# A Worked Example in Nanobody Design: Substitutions at Positions 32, 33, 50, 52, 53, 55, 97, 98 and 100

A phenylalanine on a helix, offering its aromatic ring to a binder, was the most distinctive feature of this site. It belonged to an SCP2 domain-containing protein from Bacteria, and the binder set against it was a nanobody. Every structure and every verdict on binding below was computed, not measured in a laboratory.

Target sequence: MRFLTAEWVDALDAALDAAHDVAEATRGIELVVQQEIHFAPEGDSAFHMSFQRGRVSARHGRHAEPDICFSQDYDTAVAIATGRLSAQTAFLQHRLRVQGDVVRLLEYQGALARVADVFAQLRENTEY

Starting nanobody: EVQLVESGGGLVQAGGSLRLSCVASGITRPSSLMAWYRQPPGNERDWVATILLDKLMYADSVKGRFTVSRDNAKNTLYLQMNSLEPEDTATYYCWDNYYDIWGQGTLVTVSS

The two are predicted to dock like this:
């Protein structure tokens, strides 16, 4: 399945739903995170993740009222997803734009690491 | 109209100190996240230091020598630079995450 397609986002959603450690780590979190990716092979792509006190879902497209929005080009998104670049380094290099409630990102960083494990789980079946 | 204006750059001998200021004008609220970057002559712009609320982060090359701080009452971000080295020679830029804007920069030249 190709990275950032609707099919890929559906696979991400199913993997998030099945991850017990994600559910435990995100029990105290209520947050909507929007992802905007530019210059993907099929054009601009967007998806969002909703954290609802231990339930985490992913949906293709744009949420009406995200708490946080990440913006990046496709090459940066691939570098992060494949482990070649950390999200922190991408932000410091100004390759990743972060808008919204950045203070809550800092507060939740430990729990969000469990979500990154799910992204790693998908790599083997993902075409970049 | 939001603008960032850096000042305090100049010529200093190695081992010296400078304090840079970045004054924000036209803002309606202080930003939680601001940073300093630098561009050495003929090179890419490099990250120097970030302030997010009270959390301070520094590039390894400046850790222990530079201190970022701010005064929200004056809408001013500071960079205190101590033990300056010739490798610190660069144009220093202030950046504000909320407005996604840069200043025009202030030149720091460190002579040996």
């Amino acid at each position: 399945m190709r990275f950032l397609t609707a099919e890929w986002v559906d696979a991400l959603d199913a993997a998030l739903d099945a991850a017990h450690d994600v559910a435990e780590a995100t029990r105290g979190i209520e947050l909507v995170v929007q992802q905007e990716i530019h210059f993907a092979p099929e054009g601009d792509s967007a998806f969002h993740m909703s954290f609802q006190r231990g339930r985490v879902s992913a949906r293709h497209g744009r949420h009406a009222e995200p708490d946080i929005c990440f913006s990046q080009d496709y090459d940066t998104a691939v570098a992060i997803a494949t482990g070649r670049l950390s999200a922190q380094t991408a932000f410091l290099q100004h390759r990743l734009r972060v808008q919204g409630d950045v203070v809550r990102l800092l507060e939740y960083q430990g729990a969000l690491a469990r979500v990154a494990d799910v992204f790693a789980q998908l790599r083997e079946n993902t075409e970049y | 109209e939001v603008q960032l204006v850096e000042s305090g750059g100049g010529l200093v001998q190695a081992g010296g100190s400078l304090r840079l200021s970045c004054v924000a004008s036209g803002i309606t609220r202080p930003s939680s996240l601001m940073a300093w970057y630098r561009q050495p002559p003929g090179n890419e712009r490099d990250w120097v230091a970030t302030i997010l609320l009270d959390k301070l982060m520094y590039a390894d090359s400046v850790k222990g020598r530079f201190t970022v701080s701010r005064d929200n009452a004056k809408n001013t971000l500071y960079l205190q630079m101590n033990s300056l080295e010739p490798e610190d020679t660069a144009t220093y830029y202030c950046w504000d995450n909320y407005y996604d804007i840069w200043g025009q920069g202030t030149l720091v030249t460190v002579s040996s």

Numbering ran sequentially along each chain, not by an antibody scheme. The phenylalanine was the target's Phe91. Around it lay Leu92 on the same helix, His94 in a loop, Arg97 and Val98 on a strand, and a second helix carrying Val102, Val103, Leu105, Leu106 and Gln109. In the starting model, the binder's Leu33 and Trp95 lay against Phe91, its Leu52, Leu53 and Lys55 covered the second helix, and its Asn97 and Asp100 met the strand.

## Round 1: Leu52Tyr

Leu52, in the binder's CDR2, rested against the target's Leu106. The substitution put a larger aromatic ring with a hydroxyl in its place. Annotation: Leu52Tyr, probably a much worse binder. The starting design remained the running best. The model could not place Tyr52 reliably, so the contacts did not explain the drop.

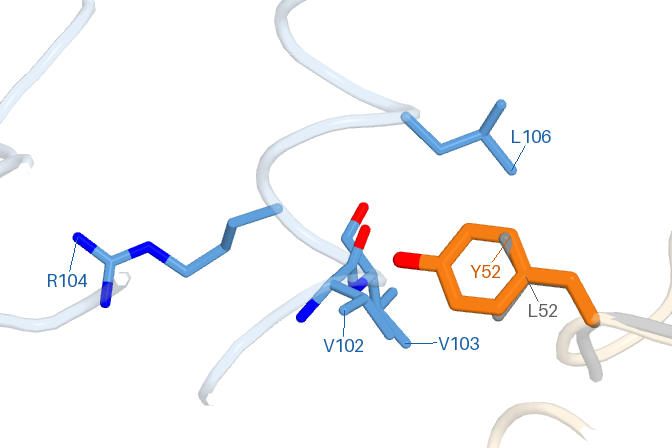
Leu52Tyr laid onto the earlier design's pose, with the old side chain in gray, the new one in orange, and target residues Val102, Val103, Arg104 and Leu106 in blue. Each close-up shows one of several predicted models, with close polar atoms joined by dashes; some don't hold up in repeat predictions, and the text doesn't count them.

## Round 2: Thr50Leu

Thr50, also in CDR2, made only a slight contact with the target's Leu92. Leucine is greasier and has no hydroxyl. Honestly, the Thr50Leu mutant looked like a large improvement in predicted binding, and it became the running best. Leu50 lightly touched both Phe91 and Leu92, while the binder's Tyr37 gained a hydrogen bond and packing with His94. A nonpolar side chain probably suited this nonpolar patch better.

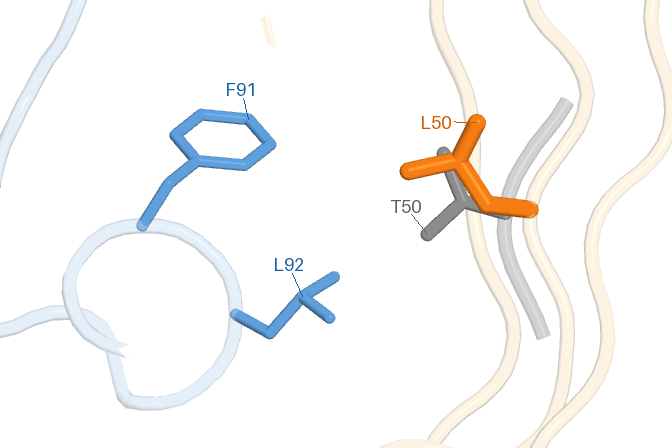
Thr50Leu beside target residues Phe91 and Leu92.

## Round 3: Ser32Tyr + Asn97Arg

Ser32, in CDR1, grazed the target's Val102 and Val103. Asn97, in CDR3, used its side chain to hydrogen-bond with the backbone of Val98. Both were replaced together. The pair probably impaired binding severely, and the running best stood. Neither new side chain had a trustworthy position. Arginine lacks asparagine's amide, a plausible loss, but the round could not separate the two substitutions.

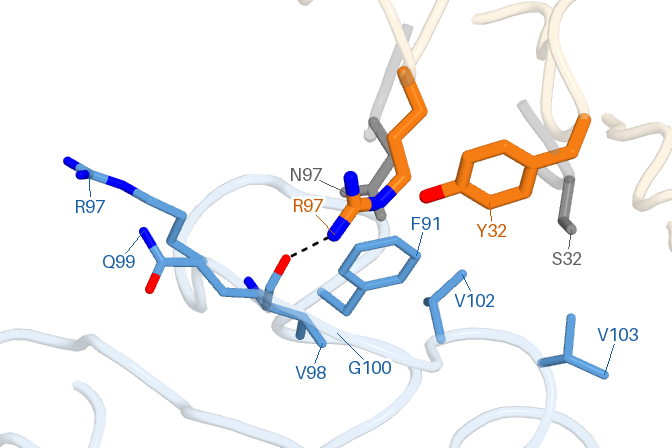
Ser32Tyr + Asn97Arg, with target residues Phe91, Arg97, Val98, Gln99, Gly100, Val102 and Val103.

## Round 4: Leu33Phe

Leu33, in CDR1, packed against the target's Phe91. The substitution offered ring against ring. With Leu33Phe, this binder was predicted to grip the target far worse, so it was set aside. No dependable placement emerged for Phe33. The likeliest inference is one of size: phenylalanine may have been too bulky for the space leucine filled.

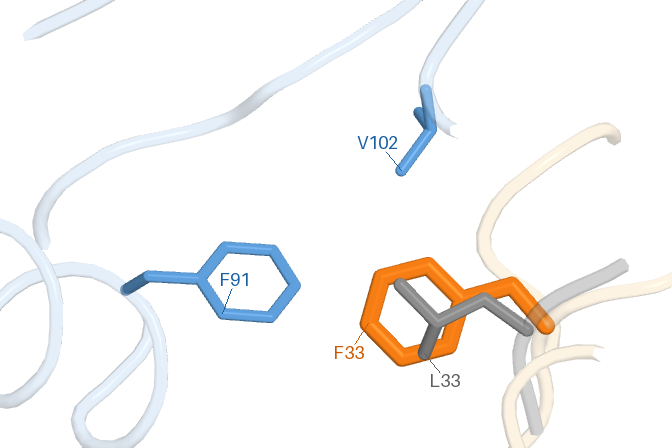
Leu33Phe near target residues Phe91 and Val102.

## Round 5: Asn97Ile

Here Asn97 was changed alone, its side chain still bonded to the backbone of Val98 in the running best. Isoleucine is nonpolar. Annotation: Asn97Ile, probably a much worse binder; the running best was kept. The model was unsure where Ile97 belonged. Isoleucine's side chain cannot hydrogen-bond, which probably left the strand's polar backbone unsatisfied.

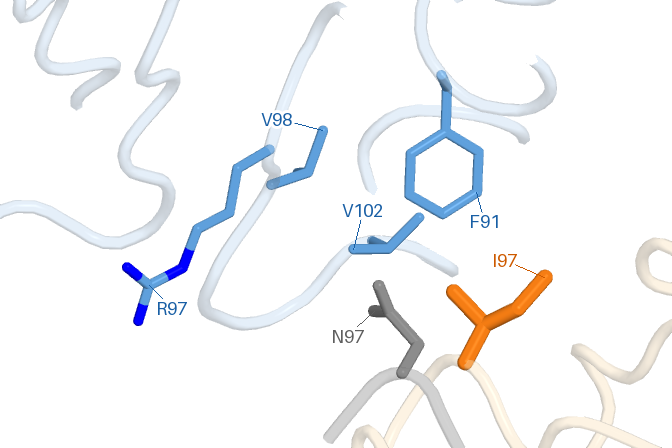
Asn97Ile with target residues Phe91, Arg97, Val98 and Val102.

## Round 6: Leu52Thr

Position 52 was revisited, with Leu52 still against the target's Leu106. Threonine is smaller and more polar. Honestly, the Leu52Thr mutant looked like a step backward in predicted binding, and it was not carried forward. Thr52 met Val103 instead of Leu106, the binder's Leu53 lost its own contact with Val103, and the binder's Asp54 sat close to Glu107, a like charge. Giving up nonpolar surface on the helix was the probable cost.

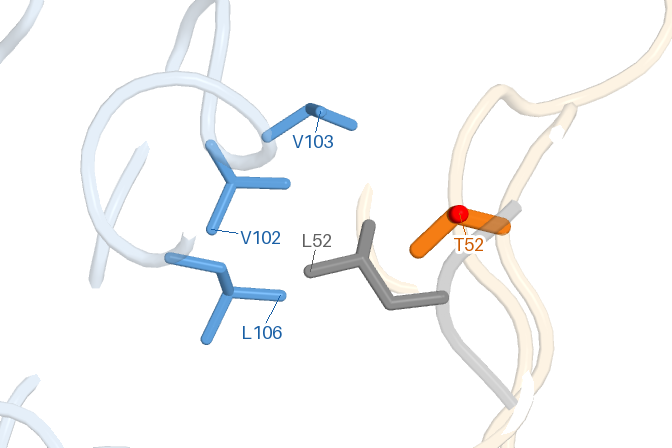
Leu52Thr with target residues Val102, Val103 and Leu106.

## Round 7: Leu33Ser

Leu33 still covered Phe91. Serine is small and polar. Leu33Ser probably impaired binding by a wide margin, and the running best was unchanged. Ser33 held no lasting contact with the target, and Tyr37 lost its hydrogen bond to His94, although Leu52 picked up Val103. Serine was probably too short and too polar to cover an aromatic ring.

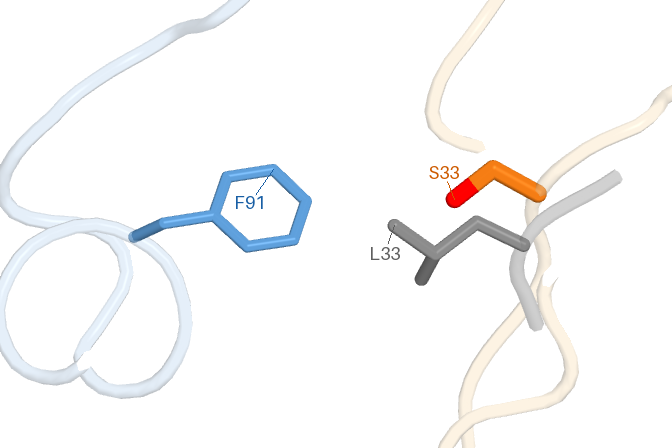
Leu33Ser beside target residue Phe91.

## Round 8: Asn97Asp

Aspartate is nearly the size of asparagine but swaps the neutral amide for a negative charge. The side chain it replaced was bonded to the backbone of Val98. With Asn97Asp, this binder was predicted to grip the target far worse, and Asn97 was retained. Asp97 could not be located with confidence. Similar size was evidently not enough, which suggests that the amide itself mattered.

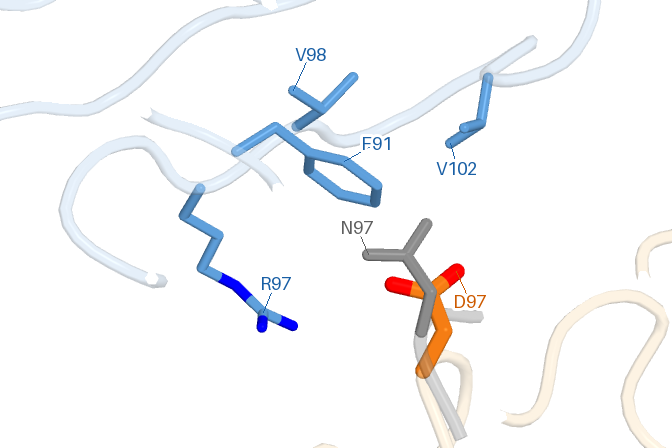
Asn97Asp with target residues Phe91, Arg97, Val98 and Val102.

## Round 9: Ser32Tyr + Leu50Thr

Ser32 grazed Val102 and Val103, and Leu50 lightly touched Phe91 and Leu92. This pair enlarged the first and returned the second to threonine. Annotation: Ser32Tyr + Leu50Thr, probably a much worse binder, so neither change was kept. Tyr32 did pack against Val103, but Thr50 touched only Leu92, and slightly, while Tyr37 lost its bond to His94. Loss of nonpolar character at position 50 may have contributed, though the pair left the shares unresolved.

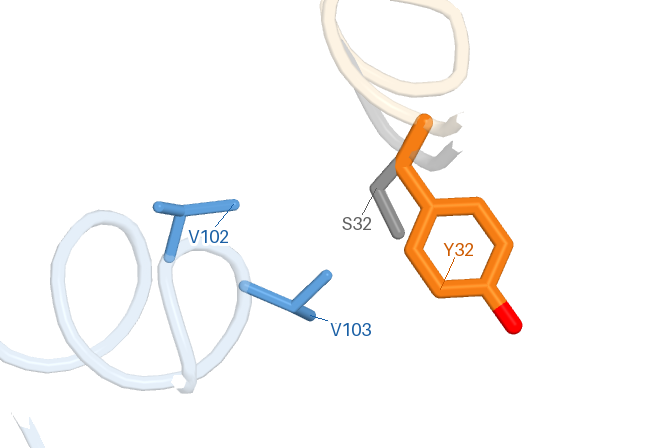
Ser32Tyr, from the Ser32Tyr + Leu50Thr pair, with target residues Val102 and Val103.

## Round 10: Ser32Gly + Leu53Phe

Ser32 had its slight contact with the two valines, and Leu53, in CDR2, packed against Val103. Glycine removed one side chain and phenylalanine enlarged the other. Honestly, the double mutant looked like a step backward in predicted binding, and the running best held. Gly32 made no steady contact, Phe53 stayed on Val103, and Leu52 gained Val102. These contacts did not clearly explain the loss.

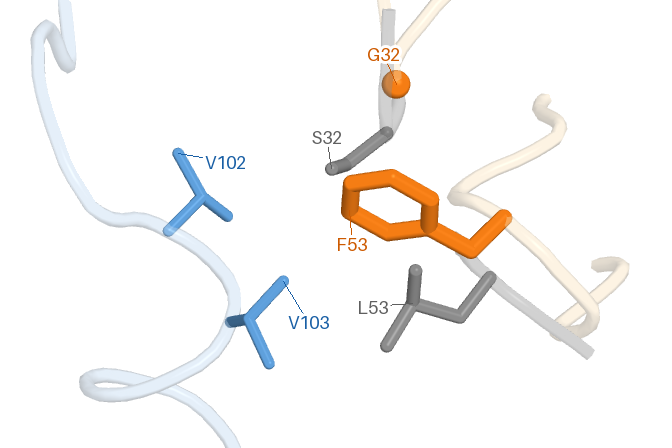
Ser32Gly + Leu53Phe with target residues Val102 and Val103.

## Round 11: Tyr98Gly + Asp100Ser

Both positions lay in CDR3. Tyr98 had no steady contact with the target, whereas Asp100 packed against Arg97 and formed a salt bridge with it. Together, the two substitutions probably impaired binding severely, and both were dropped. Neither replacement settled into a clear position. Serine cannot form a salt bridge, but with two changes at once the cause stayed open.

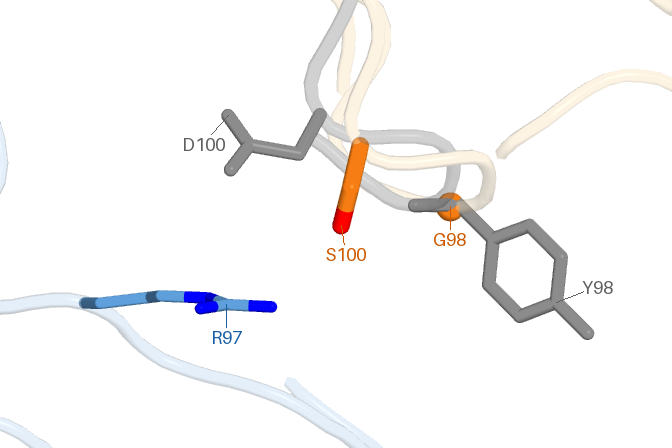
Tyr98Gly + Asp100Ser beside target residue Arg97.

## Round 12: Asp100Gln

This round changed Asp100 alone, exchanging the partner of Arg97's salt bridge for a longer, neutral side chain. With Asp100Gln, this binder was predicted to grip the target about the same, so the running best kept its aspartate. Gln100 packed against Arg97 and Gln99. Tyr37 gained packing on Leu92 but lost its bond to His94. Glutamine's length and polarity may have made up for the missing charge.

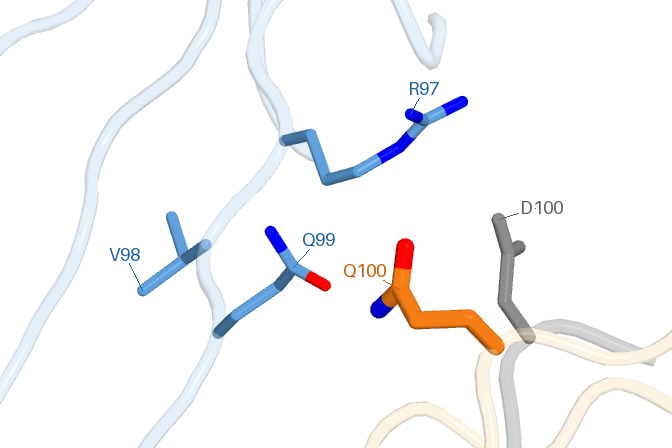
Asp100Gln with target residues Arg97, Val98 and Gln99.

## Round 13: Ser32His + Tyr98Glu

Ser32 still only brushed Val102 and Val103, and Tyr98 still had no steady contact. The pair introduced an imidazole ring at one and a negative charge at the other. Annotation: Ser32His + Tyr98Glu, probably a better binder, and the new running best. His32 packed against Val103, Glu98 came lightly against Arg97, and the binder's Met57 gained contact with Gln88. A larger side chain by the valine and an opposite charge by the arginine were both reasonable causes, but neither was isolated.

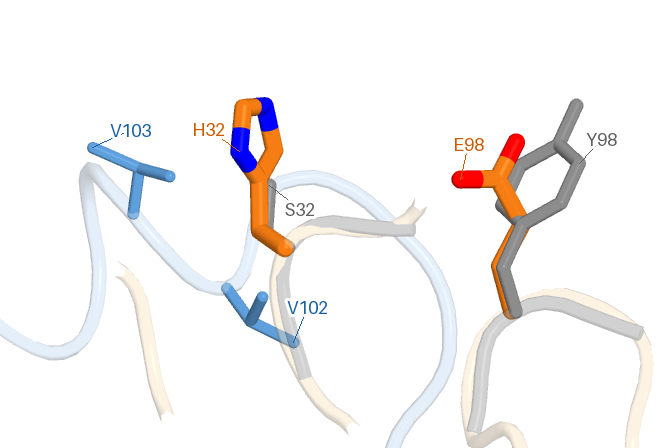
Ser32His + Tyr98Glu with target residues Val102 and Val103.

## Round 14: Leu50Thr

Leu50 lightly touched Phe91 and Leu92, and here it alone reverted to threonine. Honestly, the Leu50Thr mutant looked like a step backward in predicted binding, and leucine was kept. Thr50 retained only the slight touch on Leu92, and Met57 lost Gln88. The polar hydroxyl probably fitted this greasy patch less well.

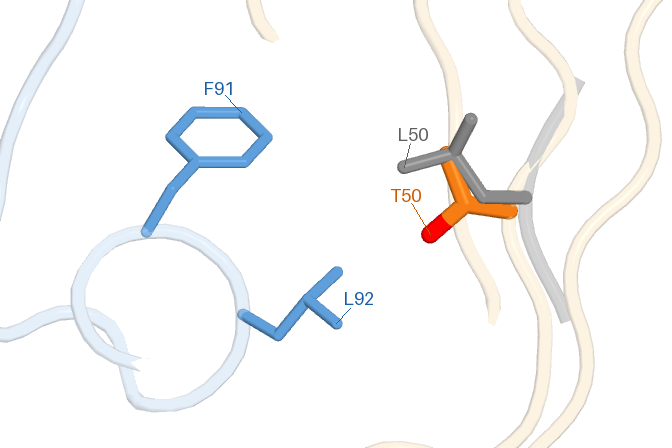
Leu50Thr beside target residues Phe91 and Leu92.

## Round 15: Leu33Val

In the running best, Leu33 packed against both Phe91 and Val102. Valine is also nonpolar, but shorter. Leu33Val probably impaired binding, and it was not adopted. Val33 kept both neighbors, and Tyr37 added packing on Leu92, so the contact pattern did not reveal the fault. Valine's smaller surface may have covered Phe91 less fully.

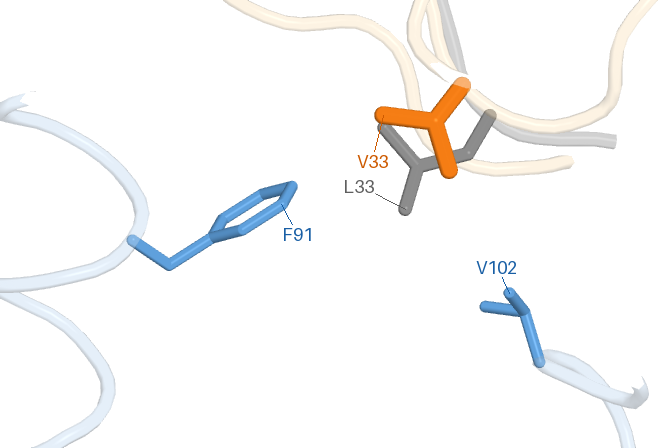
Leu33Val with target residues Phe91 and Val102.

## Round 16: Leu52Trp

Leu52 packed against Leu106, as it had at the start. Tryptophan brought a much larger aromatic surface. With Leu52Trp, this binder was predicted to grip the target better, and it became the running best. Trp52 spread over Val102, Leu105, Leu106 and Gln109, and its side chain hydrogen-bonded to the backbone of Val102. Leu53 and Lys55 also gained packing on Leu106, and Lys55 a hydrogen bond to Gln109. Broad nonpolar coverage of the helix was the likely benefit.

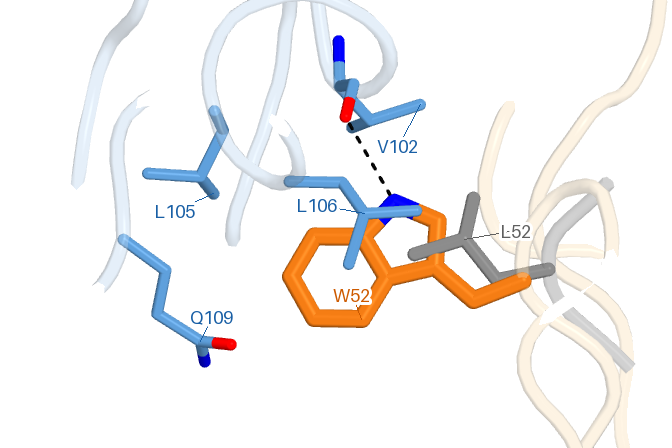
Leu52Trp with target residues Val102, Leu105, Leu106 and Gln109.

## Round 17: Lys55Gln

Lys55, in CDR2, packed against Leu106 and hydrogen-bonded to Gln109. Glutamine is shorter and uncharged. Annotation: Lys55Gln, probably a neutral change, so lysine stayed in the running best. Gln55 kept Leu106 but lost the bond to Gln109, and Leu53 lost Val103. The positive charge was apparently not essential here.

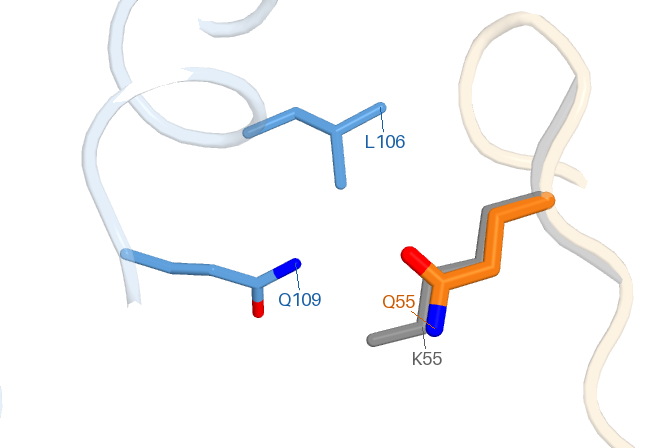
Lys55Gln beside target residues Leu106 and Gln109.

## Round 18: Asn97Phe

By now Asn97 packed against Phe91, hydrogen-bonded to Arg97 through both its backbone and its side chain, and reached the backbone of Val98 with its side chain. Honestly, the Asn97Phe mutant looked like a large step backward in predicted binding, and asparagine was retained. Phe97 found no reliable place. Its side chain cannot hydrogen-bond, a probable reason for the loss.

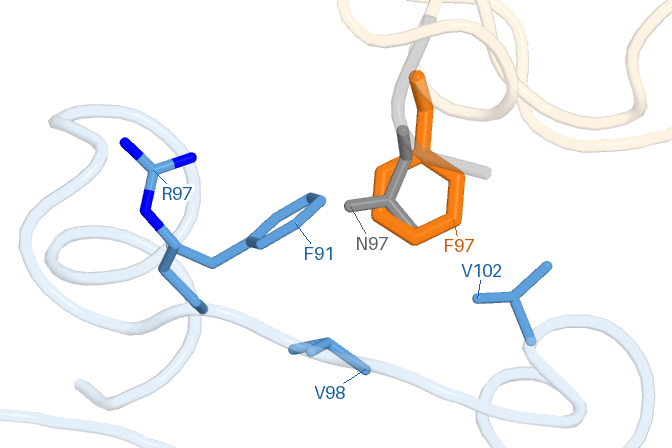
Asn97Phe with target residues Phe91, Arg97, Val98 and Val102.

## The Final Design: Ser32His + Thr50Leu + Leu52Trp + Tyr98Glu

The overall best was the Round 16 design, which carried these four substitutions and was predicted to bind far better than the starting nanobody.

Final nanobody: EVQLVESGGGLVQAGGSLRLSCVASGITRPSHLMAWYRQPPGNERDWVALIWLDKLMYADSVKGRFTVSRDNAKNTLYLQMNSLEPEDTATYYCWDNEYDIWGQGTLVTVSS

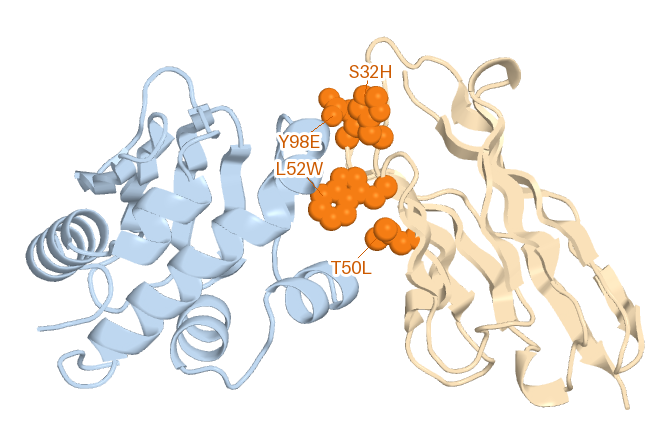
The whole final complex, with the target in pale blue, the binder in pale orange, and the side chains that differ from the start as orange spheres.

## What This Target Wants from a Binder

The predictions favored a nonpolar core around the target's Phe91, with polar contacts along its strand. At binder position 33, leucine was preferred: phenylalanine, serine and valine all fared worse, which points to a nonpolar side chain of a particular size. At position 50, leucine beat threonine in both directions of the exchange.

Position 52 faced the second helix and favored tryptophan. Threonine lost ground there, and so did tyrosine, so being aromatic was not a sufficient qualification. Position 97 was the least forgiving. Asparagine's amide appeared to matter, and isoleucine, aspartate and phenylalanine each failed badly alone, as did arginine alongside a second change.

Other positions allowed more freedom or left more doubt. Position 55 accepted lysine or glutamine, and position 100 accepted aspartate or glutamine, provided contact with Arg97 was kept. Histidine at 32 and glutamate at 98 were favored only as a pair, so their separate worth is unknown. The predictions therefore advise against polar residues at 33 and 50, against trading away the amide at 97, and against assuming that any larger ring will improve a greasy contact.